# A nanobody against a helical surface of a TetR-family regulator

The surface covered by the nanobody belongs to a TetR-family transcriptional regulator from Microbacteriaceae. It is largely helical, with acidic side chains set among hydrophobic ones and small alanines and glycines. All structures and binding outcomes described here come from prediction, and none from experimental measurement.

Target sequence: METGRAPQQQRGRERRQALLEGASRVFDRVGFAQASLSDIARESHATMGSLYFYFPSKEQLALAIITEQNARTFGSLEQAGRGHDTVQTLLHGSKAIADQLLTDAVVRAGIRLSMEQGTLSVPTNGFYADWIGGITDLVELAAERGILRRDFEPAQLSRMIVATFTGTHVVSNVLTGRADVYAALHVMWGVVLRGLVEPDRVDLYLAESVELFASEPPERS

Starting nanobody: QVQLQESGGGLVQAGGSLRLSCAASGRTYSIIFMGWFRQAPGKEREFVATVRKSTGDTVYADFVKGRFTLSRDNAKNMVYLQMNSLKPEDTAVYYCGAAGYGGDPELAEEYDYWGQGTQVTVSS

The predicted pose of the binder on its target:
């Protein structure tokens, strides 16, 4: 249904997107509680009336940002899986999402907002459950292909992967504004891969991690 | 690539029951919703029910009226549609669909993957 849309519908979607992106920049800077709708309208170069037309409340705006962030980060994982095995998908996906955290305020804001559990009236824990579920499917596929050590339950391993990636980029942000996120992820994978994959495959994936994280990360924006 | 395989369709008398199954395989790690749609001859594909895989939260079309129950088995990447109190109006090809993040999971255009369909025929 995306092709053939009327020009007026296209302009409305572009305005909504601009508001969502402006709101993301504000939420990324100050969080949900401190963000004001007037600052968001100013950031987006929009009137308060235009803002309310698309987003009846600050909470609805935050939920829209979290949803869009998840669409973007799941999209990066899916793209990372093309032409790659399951463990490569995890490695490439982690780099792609780290790049989004550096370059995309929607991704930064959505992740920040989802970690502010209890701030929104609608529970946000479902978004983490979606990620753990998706990674579990990927881990099970890797196990079927004989790539993984057989010592771990897939869902528990998946939760560890999600938690470890999250902690790595959050701490990188606190300490350096994510300037060292590639180095941090490489260390994380160095430890994780040794416990994750069959011993005879470890050196293969470690070499790939070296190549992936050797380049400079994109500039923060 | 995700492949969806339906089973469990057939012929049943009005008031009877059927259980449809849908198995997902392949690159299922980006699938957020799995659901059922139906299509009667000469009509458009119509939403029946969908479930969010991670939470089990379900949404049903109004015409279901408690007659159908959607459930899931995540370990097997399966969803099941238990259809009770079947009416001749329920006669259709039932399609399993799978969707990632996006818009409204009640809309067929939000589903990227579809099974081949399974025929349900309810005789009076």
């Amino acid at each position: 249904m995306e092709t053939g849309r009327a020009p007026q519908q296209q302009r409305g979607r572009e305005r909504r997107q601009a508001l969502l992106e402006g709101a993301s920049r504000v939420f990324d800077r100050v969080g949900f509680a401190q963000a004001s709708l007037s600052d968001i309208a100013r950031e987006s170069h929009a009137t308060m009336g235009s803002l309310y037309f698309y987003f009846p409340s600050k909470e609805q705006l935050a939920l829209a940002i979290i949803t869009e962030q998840n669409a973007r980060t799941f999209g990066s994982l899916e793209q990372a899986g093309r032409g790659h095995d399951t463990v490569q998908t995890l490695l490439h996906g982690s780099k792609a999402i780290a790049d989004q955290l550096l370059t995309d305020a929607v991704v930064r804001a959505g992740i920040r907002l989802s970690m502010e559990q209890g701030t929104l009236s609608v529970p946000t824990n479902g978004f983490y459950a979606d990620w753990i579920g998706g990674i579990t499917d990927l881990v099970e596929l890797a196990a079927e292909r004989g790539i993984l050590r057989r010592d771990f339950e897939p869902a528990q391993l998946s939760r560890m992967i999600v938690a470890t990636f999250t902690g790595t980029h959050v701490v990188s942000n606190v300490l350096t504004g994510r300037a060292d996120v590639y180095a941090a992820l490489h260390v994380m994978w160095g430890v994780v891969l040794r416990g994750l994959v069959e011993p005879d495959r470890v050196d293969l994936y470690l070499a790939e991690s070296v190549e992936l994280f050797a380049s400079e990360p994109p500039e923060r924006s | 690539q995700v492949q969806l395989q339906e089973s469990g369709g057939g012929l049943v008398q009005a008031g009877g029951s059927l259980r449809l199954s849908c198995a997902a395989s392949g690159r299922t790690y980006s699938i957020i919703f799995m659901g059922w749609f139906r299509q009667a001859p000469g009509k458009e594909r119509e939403f029946v029910a969908t479930v969010r895989k991670s939470t089990g939260d379900t949404v049903y079309a109004d015409f279901v009226k408690g007659r159908f129950t959607l459930s899931r088995d995540n370990a097997k990447n399966m969803v099941y549609l238990q259809m009770n109190s079947l009416k001749p109006e329920d006669t259709a090809v039932y399609y399993c669909g799978a969707a990632g993040y996006g818009g409204d999971p009640e809309l067929a255009e939000e589903y990227d993957y579809w099974g081949q369909g399974t025929q349900v025929t309810v005789s009076s």

Residues are numbered sequentially along each chain, not by an antibody convention. In CDR1 of the starting binder, Tyr29 rests against the target's Leu77, Thr89, Gly134 and Leu138, Ile32 meets Phe74 and Asp130, and Thr28 hydrogen-bonds to Asp137. In CDR2, Arg52 and Lys53 form salt bridges with the target's Asp130 and Asp137, respectively. CDR3 contributes Tyr101, which lies against the target's Asn70, Ala71, Phe74, Phe127 and Asp130. Each mutant is built on and compared with the working design, the best obtained up to that point.

## 1. Ser54Glu/Tyr113Phe

The binder is changed by Ser54Glu/Tyr113Phe, and the predicted consequence is a large impairment of binding. Ser54 in CDR2 lies against the target's Ala129 and hydrogen-bonds to Asp130, while Tyr113 in CDR3 only grazes Glu78. The mutant cannot be placed reliably on the target and is discarded. Repulsion between the new glutamate and Asp130 is a plausible cause, although the pair of mutations leaves this unresolved.

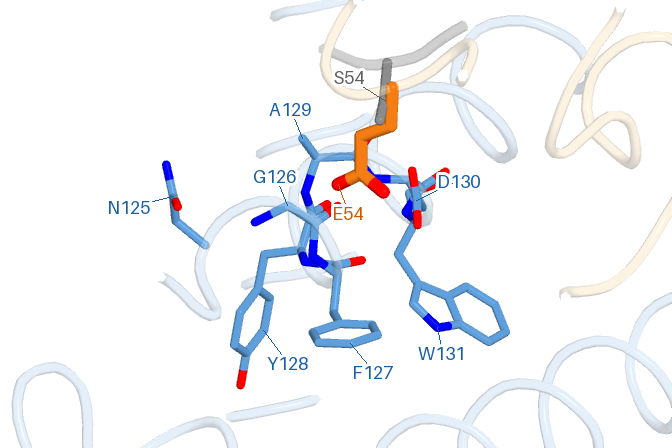
Ser54Glu is overlaid on the earlier design's pose near Ala129 and Asp130, with the old side chain gray, the new one orange and target residues blue. Each close-up shows one of several predicted models, with close polar atoms joined by dashes; the description keeps to bonds found in a majority of the models.

## 2. Ser30Ile

Predicted affinity after Ser30Ile stands above that of the working design. The CDR1 serine scarcely reaches the target's Phe74 and Glu78, whereas isoleucine packs against Glu78, probably using its nonpolar stem. The binder's Arg27 also gains a salt bridge to Glu78. Ile30 is carried forward.

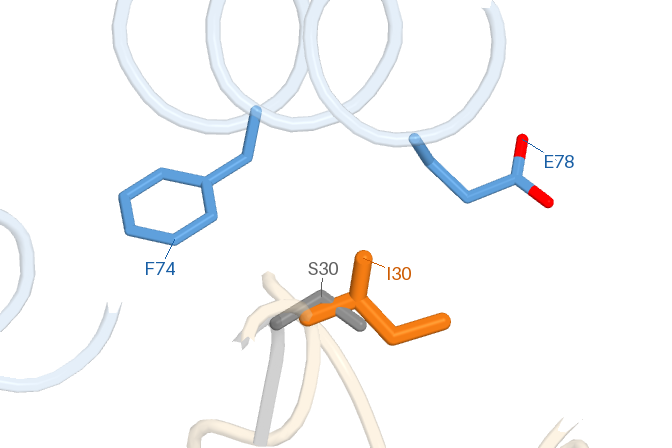
Ser30Ile is shown with the target's Phe74 and Glu78.

## 3. Tyr101Thr/Leu107Trp

With Tyr101Thr/Leu107Trp, modelled binding worsens sharply. Threonine keeps only a faint contact with the target's Ala71, giving up the tyrosine's broad packing and its hydrogen bond to Asp130. The binder also loses Ile32's contact with Asp130 and Arg27's hydrogen bond to the Glu78 backbone. Position 107, also in CDR3, makes no lasting contact as either residue, so the missing tyrosine is the likelier cause. Neither mutation is kept.

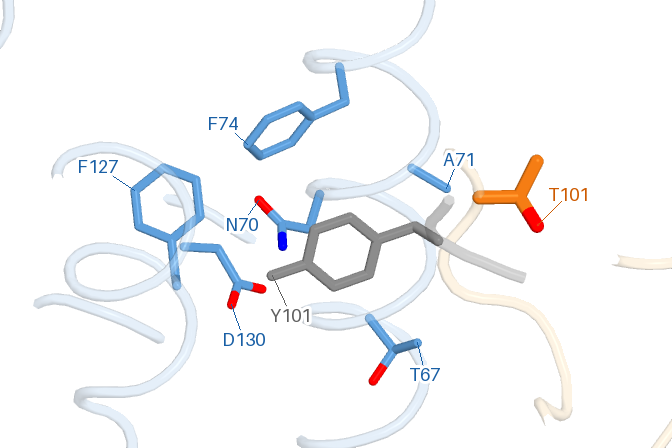
Tyr101Thr is shown among the target's Asn70, Ala71, Phe74, Phe127 and Asp130.

## 4. Ser54Asp

Ser54Asp is predicted to hurt binding severely. The serine's hydrogen bond to the target's Asp130 gives way to a complex with no dependable pose. Since the mutation stands alone, the loss belongs to position 54 and, as with glutamate, suggests that a carboxylate is poorly tolerated beside Asp130. Ser54 stays.

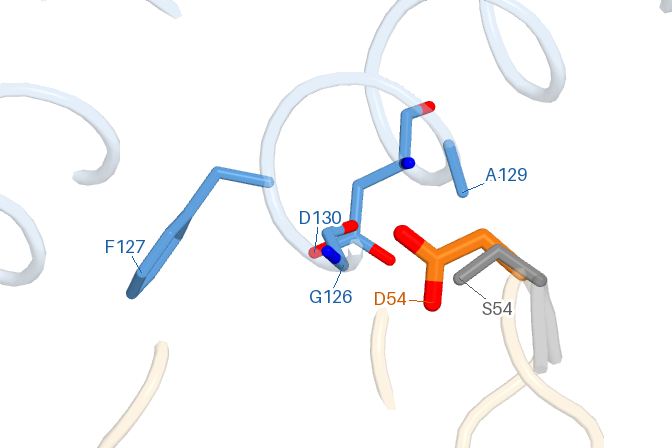
Ser54Asp is overlaid on the earlier design's pose near the target's Ala129 and Asp130.

## 5. Thr28Ile

The binder next receives Thr28Ile, with essentially no net effect on computed binding. This CDR1 residue trades its hydrogen bond to the target's Asp137 for packing against the same residue. Either the two interactions are of similar value or neither contributes much. The working design keeps Thr28.

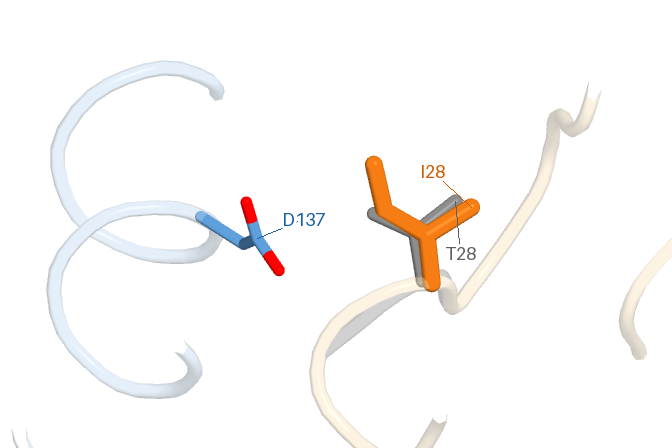
Thr28Ile is shown beside the target's Asp137.

## 6. Lys53Arg/Ser54Ala

After Lys53Arg/Ser54Ala, expected affinity exceeds that of the working design. Arginine preserves the salt bridge to the target's Asp137, and its guanidinium group may pair more favorably with the carboxylate. Alanine still packs against Ala129 and Asp130, so the serine's hydrogen bond appears dispensable. The neighboring Arg52 gains a hydrogen bond to the backbone of the target's Gly126. The benefit cannot be divided between the mutations, and both are retained.

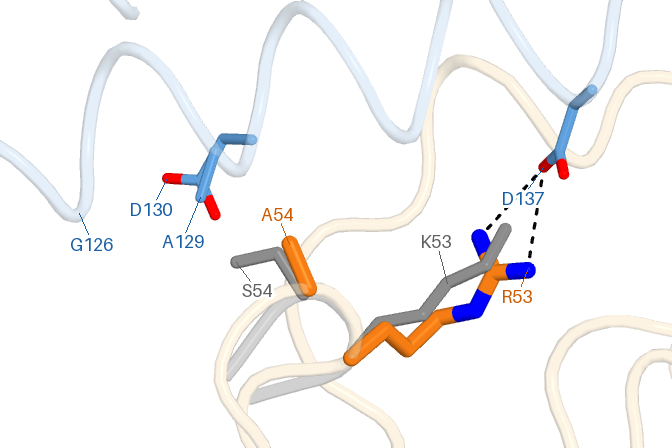
Lys53Arg/Ser54Ala is shown with the target's Gly126, Ala129, Asp130 and Asp137.

## 7. Glu106Arg

Predicted binding with Glu106Arg holds at about the same level. Neither side chain at this CDR3 position engages the target consistently, which may explain why even a charge reversal matters so little. The mutation is not adopted.

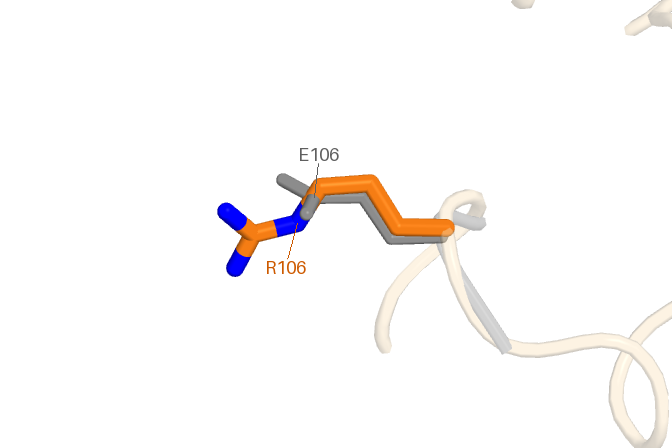
Glu106Arg is shown with no target residue near enough to draw.

## 8. Asp57Glu/Glu110Asp

Asp57Glu/Glu110Asp neither helps nor hurts modelled binding appreciably. These exchanges, in CDR2 and CDR3 respectively, conserve charge at positions that make no persistent contact before or after. Arg52 loses its hydrogen bond to the target's Gly126 backbone at no evident cost, suggesting that this bond is minor. The working design is unchanged.

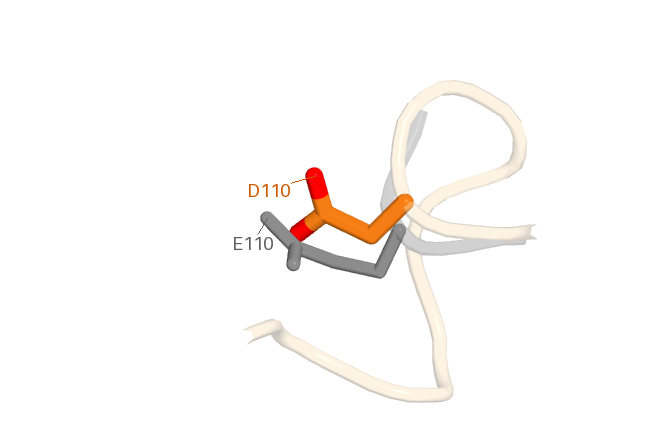
Glu110Asp is shown with no target residue in close range.

## 9. Thr28Ile/Tyr29Phe

Introducing Thr28Ile/Tyr29Phe has little net effect on predicted binding. Ile28 again packs against the target's Asp137. Phe29 keeps the tyrosine's contacts with Leu77, Gly134 and Leu138, but touches Glu78 in place of Thr89. The ring thus seems to matter more than the hydroxyl in this largely nonpolar site. Thr28 and Tyr29 remain.

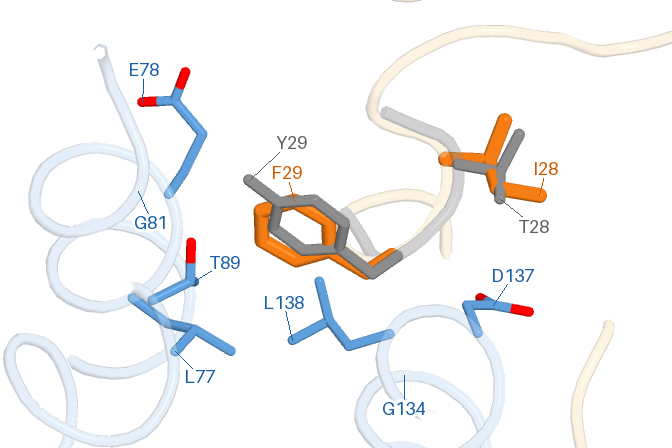
Thr28Ile/Tyr29Phe is shown with the target's Leu77, Glu78, Thr89, Gly134, Asp137 and Leu138.

## 10. Gly100Arg/Tyr101Ser

Computed affinity after Gly100Arg/Tyr101Ser falls far below that of the working design. Where glycine had no stable contact, Arg100 forms a salt bridge with the target's Glu78, but Ser101 abandons the tyrosine's contacts and merely brushes Thr67.

Elsewhere on the binder, Tyr113 gains a hydrogen bond to Glu78, and Arg27 exchanges its Glu78 salt bridge for packing against Gly81. Thr28 and Arg52 lose their hydrogen bonds to Asp137 and Gly126. The new polar contacts apparently cannot replace the aromatic ring, though Arg100 may itself be disruptive. The mutant is set aside.

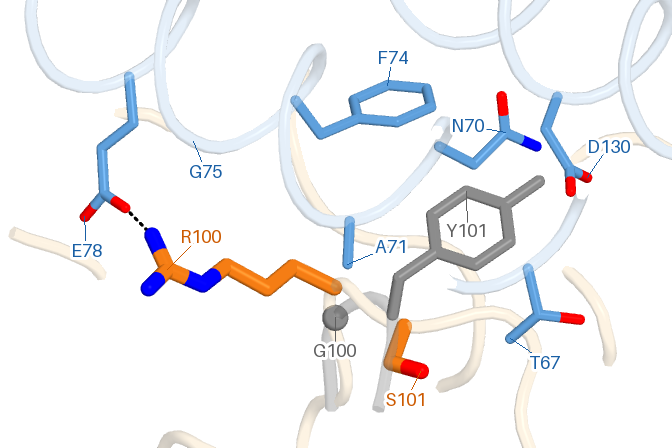
Gly100Arg/Tyr101Ser is shown with the target's Thr67, Phe74, Glu78 and Asp130.

## 11. Tyr29Leu/Tyr101His

With Tyr29Leu/Tyr101His, predicted binding deteriorates greatly. No reliable pose emerges, so the new contacts cannot be described. Leucine may fill the site beside the target's Leu77 and Leu138 less well, and the smaller, more polar histidine may fail to span from Phe74 to Asp130. Either could be responsible, and both tyrosines are kept.

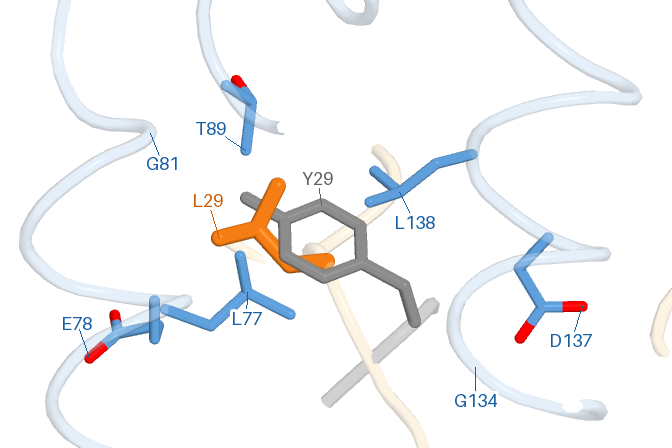
Tyr29Leu is shown with the target's Leu77, Thr89, Gly134 and Leu138.

## 12. Ile30Tyr/Ala54Phe

Ile30Tyr/Ala54Phe is predicted to help binding. Tyr30 packs against the target's Glu78, as isoleucine did. Phe54 keeps alanine's contact with Asp130 but leaves Ala129 for Gly133 and Gly134, where the absence of side chains may let a flat ring lie close to the helix.

The binder's Arg27 also shifts, giving up its bonds to Glu78 for hydrogen bonds to the Gly81 and His84 backbones. It moves away from the like charge of the target's Arg82 but approaches that of Arg145. Both mutations enter the working design, without separate credit for either.

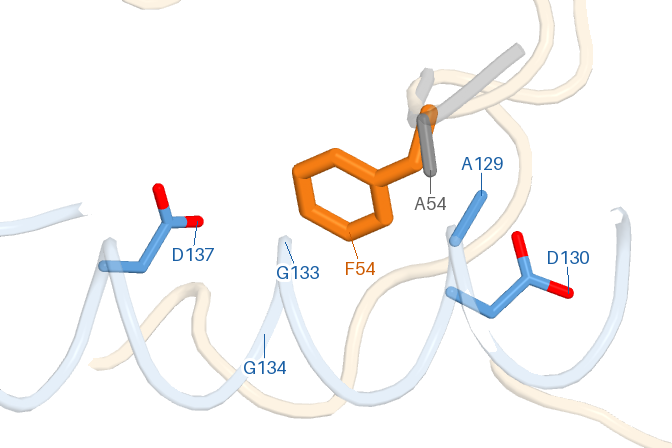
Ala54Phe is shown with the target's Ala129, Asp130, Gly133 and Gly134.

## 13. Arg52His/Arg53Tyr

The binder is altered by Arg52His/Arg53Tyr, and a major impairment of binding is predicted. The arginines form salt bridges with the target's Asp130 and Asp137, and Arg52 also bonds to the Gly126 backbone. With a mostly neutral histidine and an uncharged tyrosine, no convincing pose is found. Lost charge pairing is the probable explanation, although the share of each position is unknown. Both arginines stay.

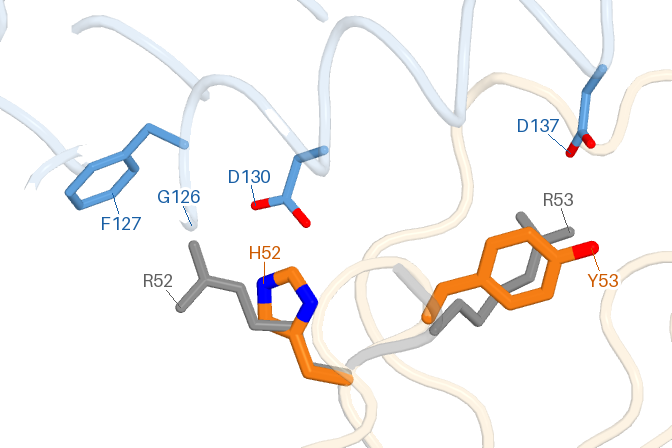
Arg52His/Arg53Tyr is overlaid on the earlier design's pose near the target's Gly126, Asp130 and Asp137.

## 14. Phe54Leu

Modelled affinity after Phe54Leu lies far below that of the working design. Leucine still touches the target's Asp130 and Gly133 but no longer reaches Gly134. A branched side chain may fit this surface less well than a ring. However, serine and alanine were tolerated earlier, and so small a change in contacts does not fully explain so large a loss. Phe54 is retained.

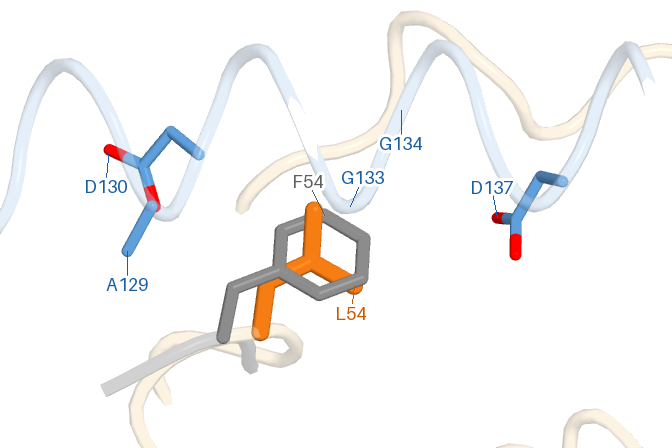
Phe54Leu is shown with the target's Asp130, Gly133 and Gly134.

## The resulting design and the preferences of the target

The best design overall is mutant 12, which differs from the start by Ser30Tyr/Lys53Arg/Ser54Phe. It has a confidently modelled interface and is predicted to bind far better than the starting nanobody.

Final sequence: QVQLQESGGGLVQAGGSLRLSCAASGRTYYIIFMGWFRQAPGKEREFVATVRRFTGDTVYADFVKGRFTLSRDNAKNMVYLQMNSLKPEDTAVYYCGAAGYGGDPELAEEYDYWGQGTQVTVSS

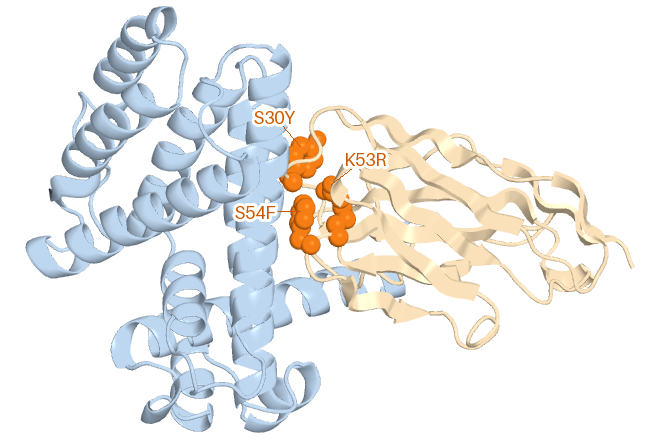
The whole final complex is shown with the target pale blue, the binder pale orange and side chains differing from the start as orange spheres.

The predictions favor a binder that combines aromatic packing with positive charges facing the target's aspartates. Tyr101 appears central, covering the target's Phe74 and Phe127 while bonding to Asp130, and every mutant replacing it fares much worse, though each carries a second mutation. Binder position 29 accepts tyrosine or phenylalanine against Leu77 and Leu138. Position 30 favors a larger side chain, isoleucine or tyrosine, against Glu78, and Ile32 supplies further packing on Phe74.

In CDR2, the predictions favor arginine at 52 and a basic residue at 53, opposite the target's Asp130 and Asp137. Position 54 tolerates small neutral residues, and the best design places phenylalanine there over Gly133 and Gly134. The changes tried at binder positions 28, 57, 106 and 110 offer little. Those to avoid are an acid or leucine at 54, a smaller residue at 101, and removal of the paired positive charges at 52 and 53.